# A nanobody against a YbaB/EbfC family protein

The target was a YbaB/EbfC family DNA-binding protein from Pseudonocardiaceae. The site comprised an exposed strand, the loop following it and the face of a neighbouring helix. All structures and binding effects described here were computed, and none was measured in an experiment.

Target sequence: MQNGTDDHDLGEMRETYERLADGIRKFRDELTDMRVTADSADGLVSATVSGRGELVELHIDPRVFHAPDSRRLAEQIMGTIRFAAGCARQDVFELAKPFLPPDAEIDRTDVDFDPSLHQLDRALGRTR

Starting nanobody sequence: EVQLVESGGGLVQAGGSLRLSCVASGIGASFDTMAWYRQPPGNERDWVATIGEDFIRRADSVKGRFTVSRDNAKNTLYLQMNSLEPEDTATYYCWDEDAKIWGQGTLVTVSS

The two are predicted to dock like this:
Amino acid sequence: MQNGTDDHDLGEMRETYERLADGIRKFRDELTDMRVTADSADGLVSATVSGRGELVELHIDPRVFHAPDSRRLAEQIMGTIRFAAGCARQDVFELAKPFLPPDAEIDRTDVDFDPSLHQLDRALGRTR
Amino acid sequence: EVQLVESGGGLVQAGGSLRLSCVASGIGASFDTMAWYRQPPGNERDWVATIGEDFIRRADSVKGRFTVSRDNAKNTLYLQMNSLEPEDTATYYCWDEDAKIWGQGTLVTVSS
């Protein structure tokens, strides 16, 4: 916790908080607007996910029904969605970097909570 | 040494179409993960699309208008550009992700 009992110190603390809060709000808004689309290589399946990895749109090309195989189609759908979500997770991690420790790694970061937790740790004078 | 050679650029009217090709040659070419980028005049290089073995990803700005594909037998990457707009004017580059090699670029000019 920084020195915050002085009128000057409180003013600086407020300004720092406002800048960080604005940045986190912008990050949240960018997450909400983010759309990541991936296609299977054969072009038969297209999936669009949000910045949170939620499926927003799924397109299946009618050509899949020329030689129907429901198991193969299900595997392609799941694979395409997982790939799109992985791409989104990478994009979100890059967007989140200003709010994370400098040594953060994508495979050890919870982008839903770690940006806020890191900012709280900094405010309390703890750094990880 | 791996080399990438783009072709198919040119001048086209708005609403038109072009097909770009990128031929990969040389010993050690992986052709596993390939991408298209473009550099508008006076601007930085922007990502357009990536094609891997199983999956494709396209930038939102070109979704529905551009299609990426490849012919592994010919080591050729394609970019089909439809409904072209003046904002698509740029030099288009092919990128091999594994070899970390750029092509020379091919200029696309879209007139209004």

Residues are numbered sequentially along each chain, not by an antibody scheme.

The starting nanobody engaged mainly through CDR2, its second complementarity-determining region. Its Asp54 and Ile56 formed backbone-to-backbone hydrogen bonds with target Ala41 and Asp39, respectively, while its Phe55 lay against Gly79, Thr80 and Phe83 of the target helix. Binder Arg57 rested on target Val36 and Cys87 and formed a salt bridge with Asp91, and binder Arg58 paired with target Asp39. From the nanobody framework, Lys63 reached target Thr37, Thr48 and Glu57.

## CDR2 along the strand and helix

The first candidate, F55W, was predicted to be damaging relative to the start. Binder Phe55 had covered target Gly79, Thr80 and Phe83, but the tryptophan variant could not be placed reliably. The larger ring may have fitted this patch poorly.

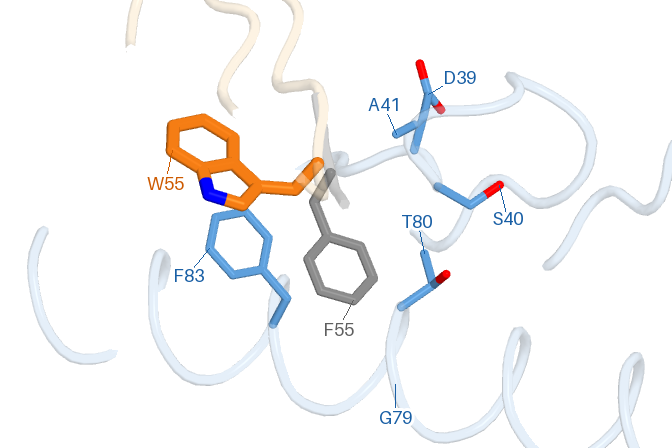
F55W, with the old side chain gray, the new one orange and target residues, including Gly79, Thr80 and Phe83, blue. Throughout, dashed lines are the polar contacts of just the one model drawn; a bond that most other predictions lack is treated as absent in the text.

F55Y/I56V was predicted to be advantageous and became the running best. Binder Tyr55 kept the helix contacts and also reached target Ser40. Val56 retained the backbone bond to target Asp39 but no longer touched Ala41, and binder Lys63 let go of target Thr37. Tyrosine's extra reach may have helped, although neither mutation could be credited alone.

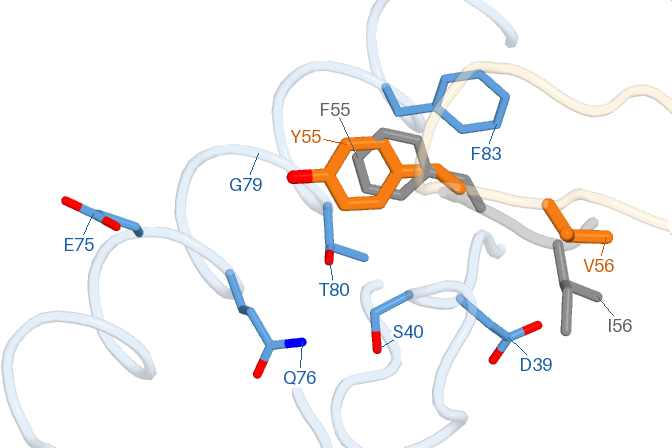
F55Y/I56V beside target Asp39, Ser40, Gly79, Thr80 and Phe83.

V56N was predicted to be tolerated, leaving the running best unchanged. Asparagine made the same backbone bond to target Asp39 as valine, and binder Lys63 gained a salt bridge with target Glu57. A bond between backbones needs no particular side chain, which probably explained the indifference.

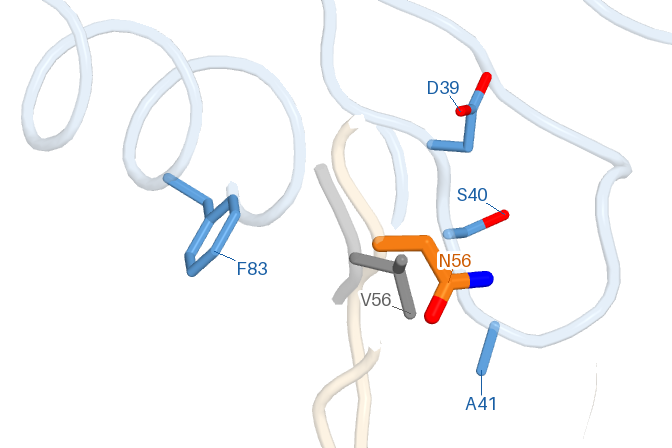
V56N with target Asp39, Ser40, Ala41 and Phe83.

For Y55L, the prediction was severely damaging. Tyrosine had spanned target Ser40 and the helix face, whereas leucine yielded no dependable binding arrangement. Glycine leaves a helix backbone exposed, and a flat ring plausibly covered target Gly79 better than a branched chain could.

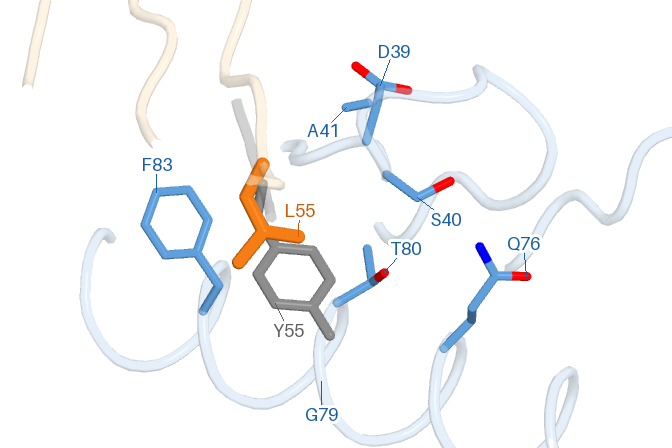
Y55L with target Ser40, Gly79, Thr80 and Phe83.

D54Y/R57H was predicted to be highly damaging. Binder Asp54 had bonded to the backbone of target Ala41, and Arg57 had extended past target Val36 and Cys87 to Asp91. The new complex was too uncertain to interpret. Histidine, shorter and mostly neutral, would struggle to keep that salt bridge, but either mutation could have contributed.

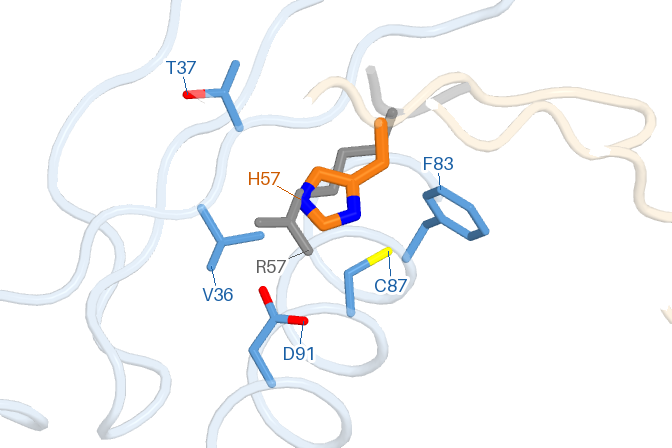
R57H with target Val36, Cys87 and Asp91.

The candidate Y55L/E97S, combining CDR2 and CDR3 mutations, was predicted to be severely damaging. It removed the binder's tyrosine ring and a glutamate that had hydrogen-bonded to target Gln90, and no trustworthy placement emerged. Given its earlier result, Y55L alone could have accounted for this.

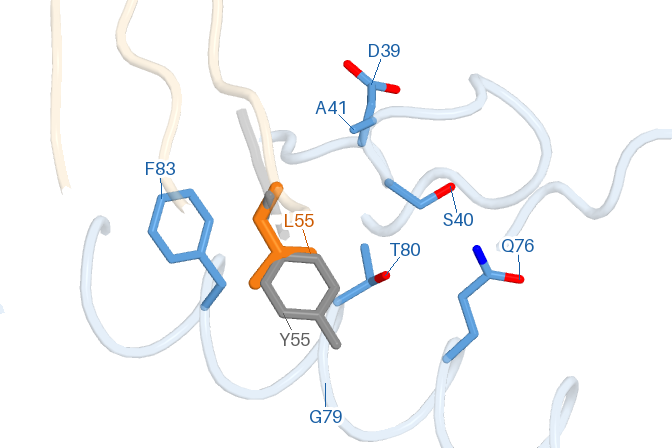
Y55L near target Gln76, Gly79, Thr80 and Phe83.

On its own, R57L was predicted to be damaging, and the nanobody's position became uncertain. Leucine offered a nonpolar surface of the kind arginine had laid against target Val36 and Cys87, but no charge for Asp91, a likely reason for the loss.

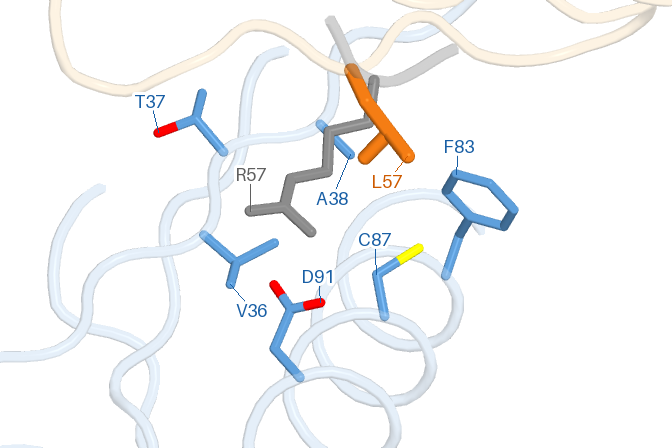
R57L with target Val36, Ala38, Cys87 and Asp91.

With D54L/R57Y, the predicted effect was heavily damaging. No reliable model showed what became of the former contacts with target Ala41, Val36, Cys87 and Asp91. Loss of the arginine's charge was again a plausible cause, though inseparable from the change at binder position 54.

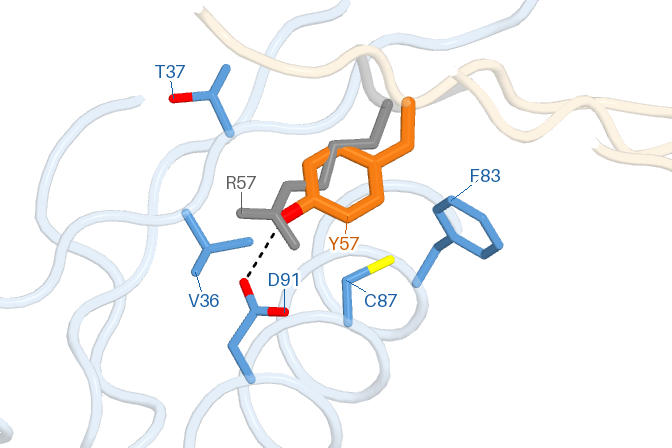
R57Y with target Val36, Phe83, Cys87 and Asp91.

## Around target Gln90 and Phe83

E97S alone was predicted to be advantageous and joined F55Y/I56V in the running best. Binder Glu97 had hydrogen-bonded to target Gln90, whereas serine made no lasting contact. The contacts did not explain the gain, but the result showed that a modelled hydrogen bond need not be worth keeping.

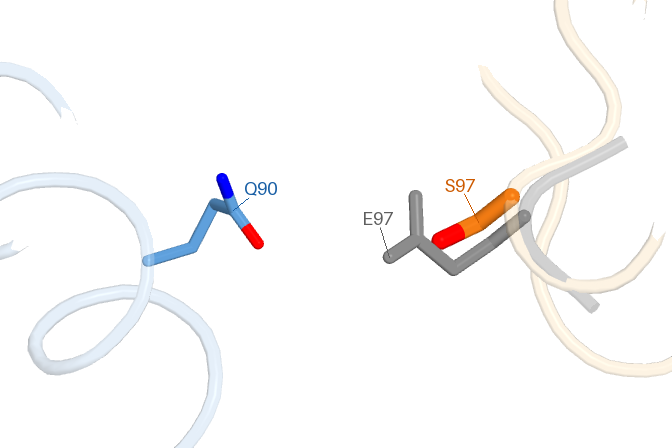
E97S beside target Gln90.

Next came G52K, which was predicted to be strongly advantageous and was carried forward. Binder Gly52 had only grazed target Phe83, and lysine now lay against it. Binder Val56 also gained contact with target Ala41, while Tyr55 lost its contact with target Ser40. Lysine carries a long hydrocarbon stem beneath its charge, and covering the aromatic ring with that stem probably contributed.

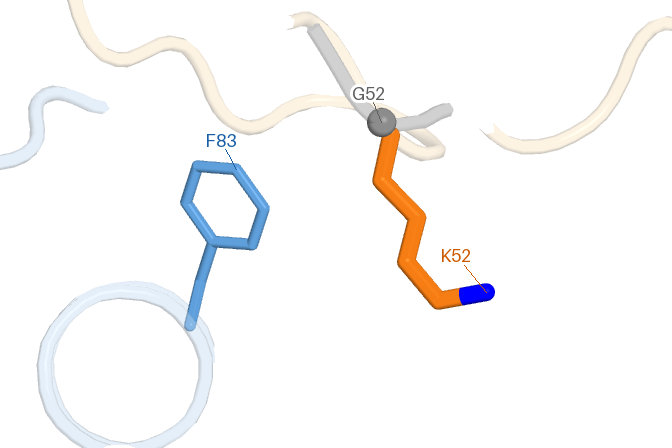
G52K beside target Phe83.

S97N was predicted to be tolerated, with no real change, so serine stayed. Neither residue held a persistent target contact, consistent with this position lying at the margin of the interface.

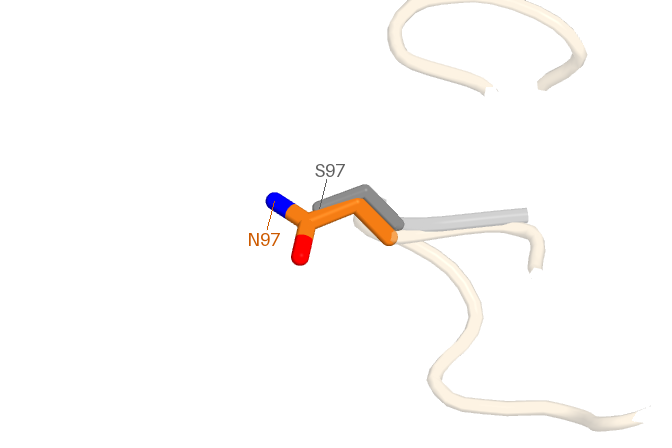
S97N, with no target residue near enough to draw.

## The centre of CDR2

D54F/Y55S was predicted to be damaging. Binder Phe54 preserved the backbone bond to target Ala41. Ser55 hydrogen-bonded to the backbone of target Gly79 and touched Phe83, which binder Thr50 now also reached, but the ring's packing over Gly79 and Thr80 was gone. That lost coverage seemed the likelier cause, although the mutations were not separated.

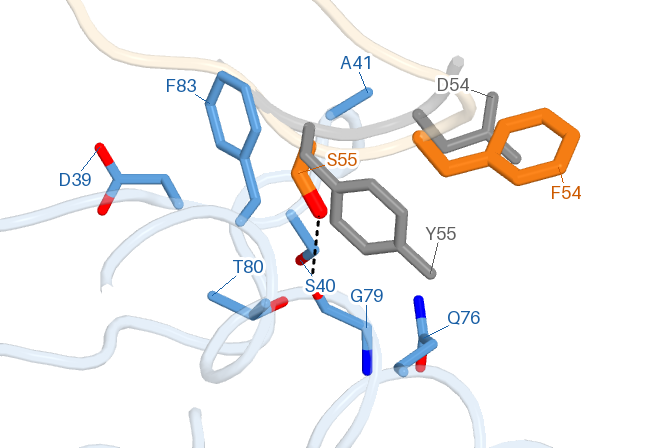
D54F/Y55S with target Ala41, Gly79, Thr80 and Phe83.

The reversion V56I was predicted to be tolerated, and valine remained. Isoleucine kept the backbone bond to target Asp39 and the contact with Ala41, and additionally leaned on Asp39. The extra contact brought no evident benefit.

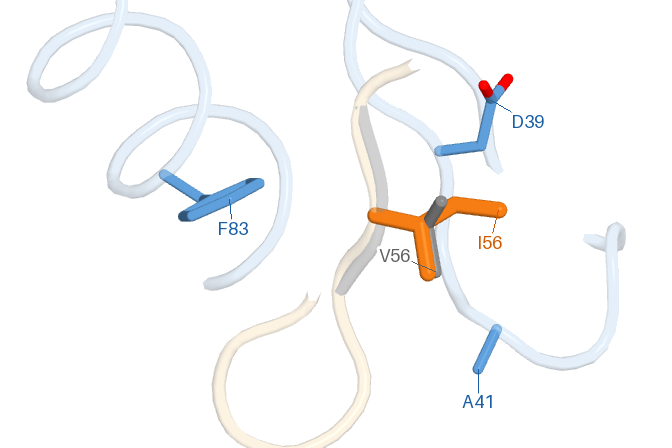
V56I with target Asp39, Ala41 and Phe83.

V56R/R57Y, which shifted the arginine back by one position, was predicted to be severely damaging. The original pair had contacted both the target strand and its helix, but the variant could not be positioned with confidence. Adjacent side chains in an extended segment point in opposite directions, so binder Arg56 probably could not take over the pairing with target Asp91.

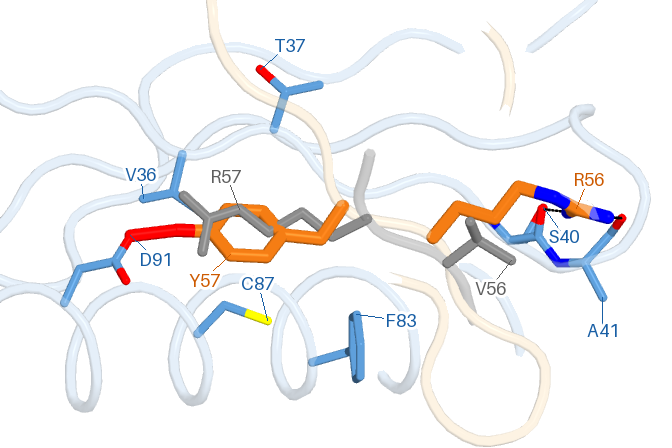
V56R/R57Y with target Val36, Ala41, Cys87 and Asp91.

For K52Q/V56Y, the prediction was a tolerated change, and the running best stood. Glutamine rested on target Phe83 as lysine had, suggesting that a positive charge was not essential there. Binder Tyr56 kept valine's contacts and spread onto target Asp39 and Ser40. Binder Tyr55 and Lys63 also regained target Ser40 and Thr37, respectively, yet the broader interface did not improve predicted binding.

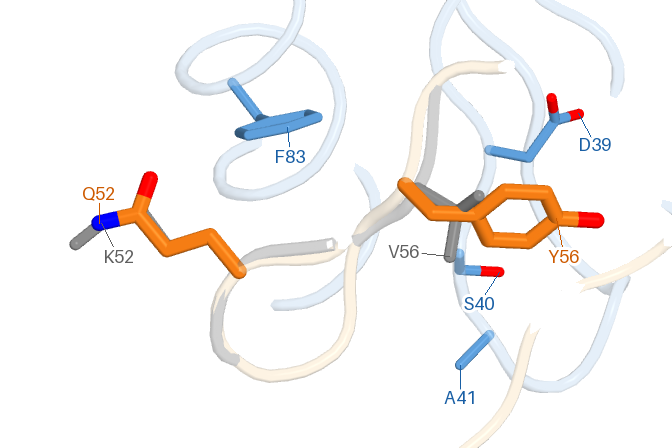
K52Q/V56Y with target Asp39, Ser40, Ala41 and Phe83.

R57L, now in a nanobody carrying Lys52 and Ser97, was predicted to be severely damaging. This time the contacts could be read: leucine kept target Val36 and Cys87 and added Ala38 and Phe83, but the salt bridge to Asp91 disappeared. Wider nonpolar packing apparently could not replace the charge pair.

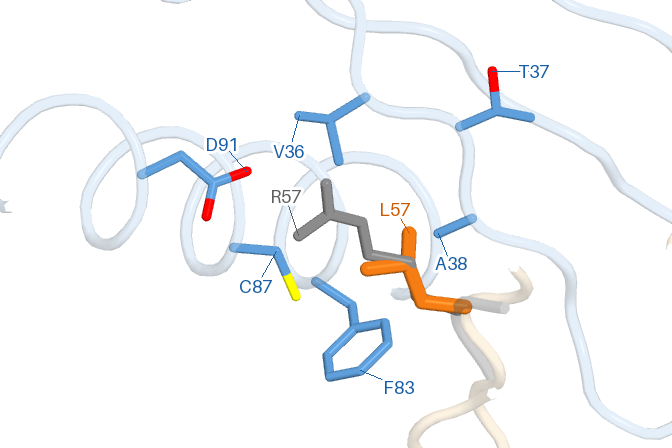
R57L with target Val36, Ala38, Phe83, Cys87 and Asp91.

## CDR1 and the helix-facing side chains

In CDR1, F31L/D32E was predicted to be tolerated and was not adopted. Neither binder position engaged the target consistently before or after, so these conservative changes probably had little to disturb.

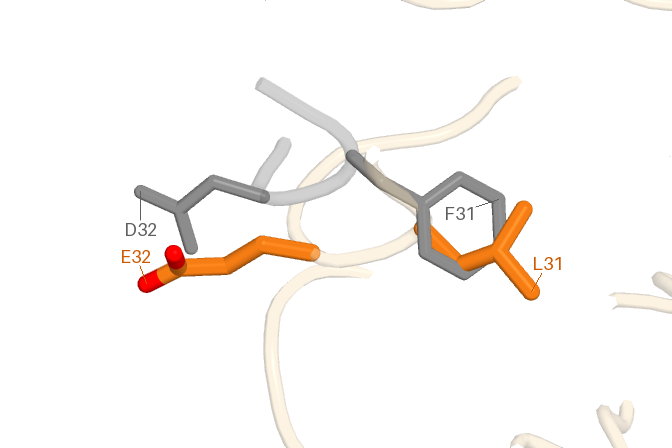
F31L/D32E, with no target residue close enough to show.

The pair Y55R/R57F was predicted to be highly damaging, and no credible complex resulted. It put a charge where a ring had covered target Gly79, Thr80 and Phe83, and a ring where a charge had met Asp91. The neighbouring patches appeared to need different chemistry.

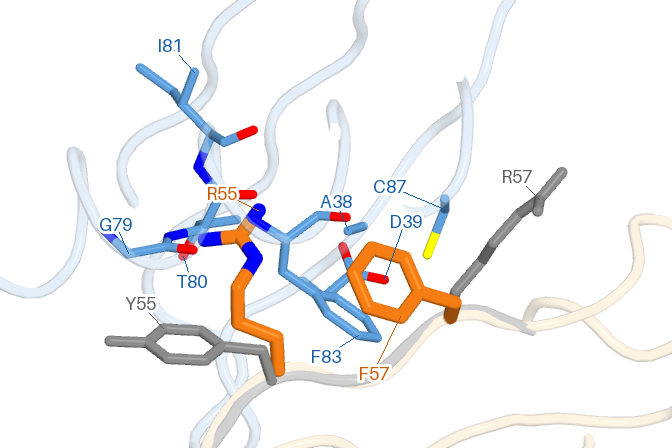
Y55R/R57F laid onto the earlier design's pose, with target Gly79, Thr80, Phe83 and Cys87.

K52R was predicted to be tolerated, and lysine was retained. Arginine lay against target Phe83 just as lysine had, in keeping with a preference for a long side chain there.

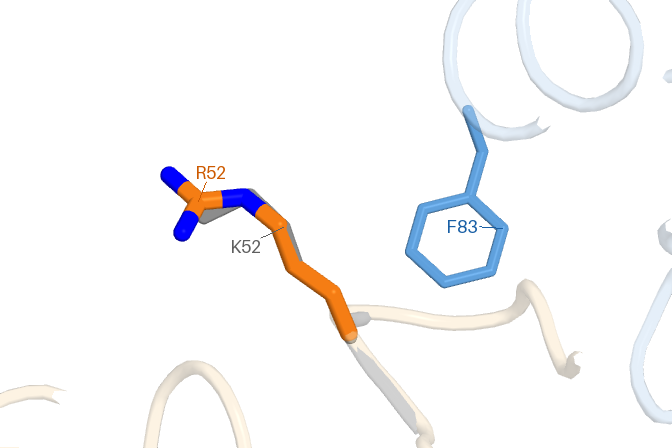
K52R beside target Phe83.

## The interface as a whole

The best design overall carried G52K/F55Y/I56V/E97S. Together these mutations were predicted to be strongly advantageous over the start, and the interface was modelled with confidence.

Final nanobody sequence: EVQLVESGGGLVQAGGSLRLSCVASGIGASFDTMAWYRQPPGNERDWVATIKEDYVRRADSVKGRFTVSRDNAKNTLYLQMNSLEPEDTATYYCWDSDAKIWGQGTLVTVSS

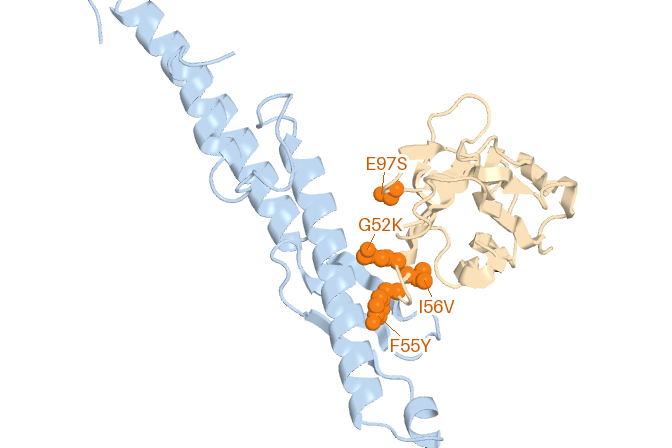
The final complex, with the target pale blue, the binder pale orange and side chains that differ from the start as orange spheres.

The predictions favored an interface carried by CDR2. Binder position 52 did best with a long side chain against target Phe83: lysine, arginine or, tested only alongside V56Y, glutamine. Position 55 favored a six-membered aromatic ring over target Gly79, Thr80 and Phe83, with tyrosine in the best design. Position 57 called for arginine, combining packing against target Val36 and Cys87 with a salt bridge to Asp91.

Binder positions 54 and 56 supplied backbone bonds to target Ala41 and Asp39. Position 56 accepted varied side chains, whereas position 54 was never changed alone and Arg58, paired with target Asp39, was never changed at all. At binder position 97, serine was favored over glutamate, and asparagine served about as well as serine. The predictions argued against tryptophan or a nonaromatic residue at 55, against leaving glycine at 52, and against giving up Arg57, even in exchange for more nonpolar contact.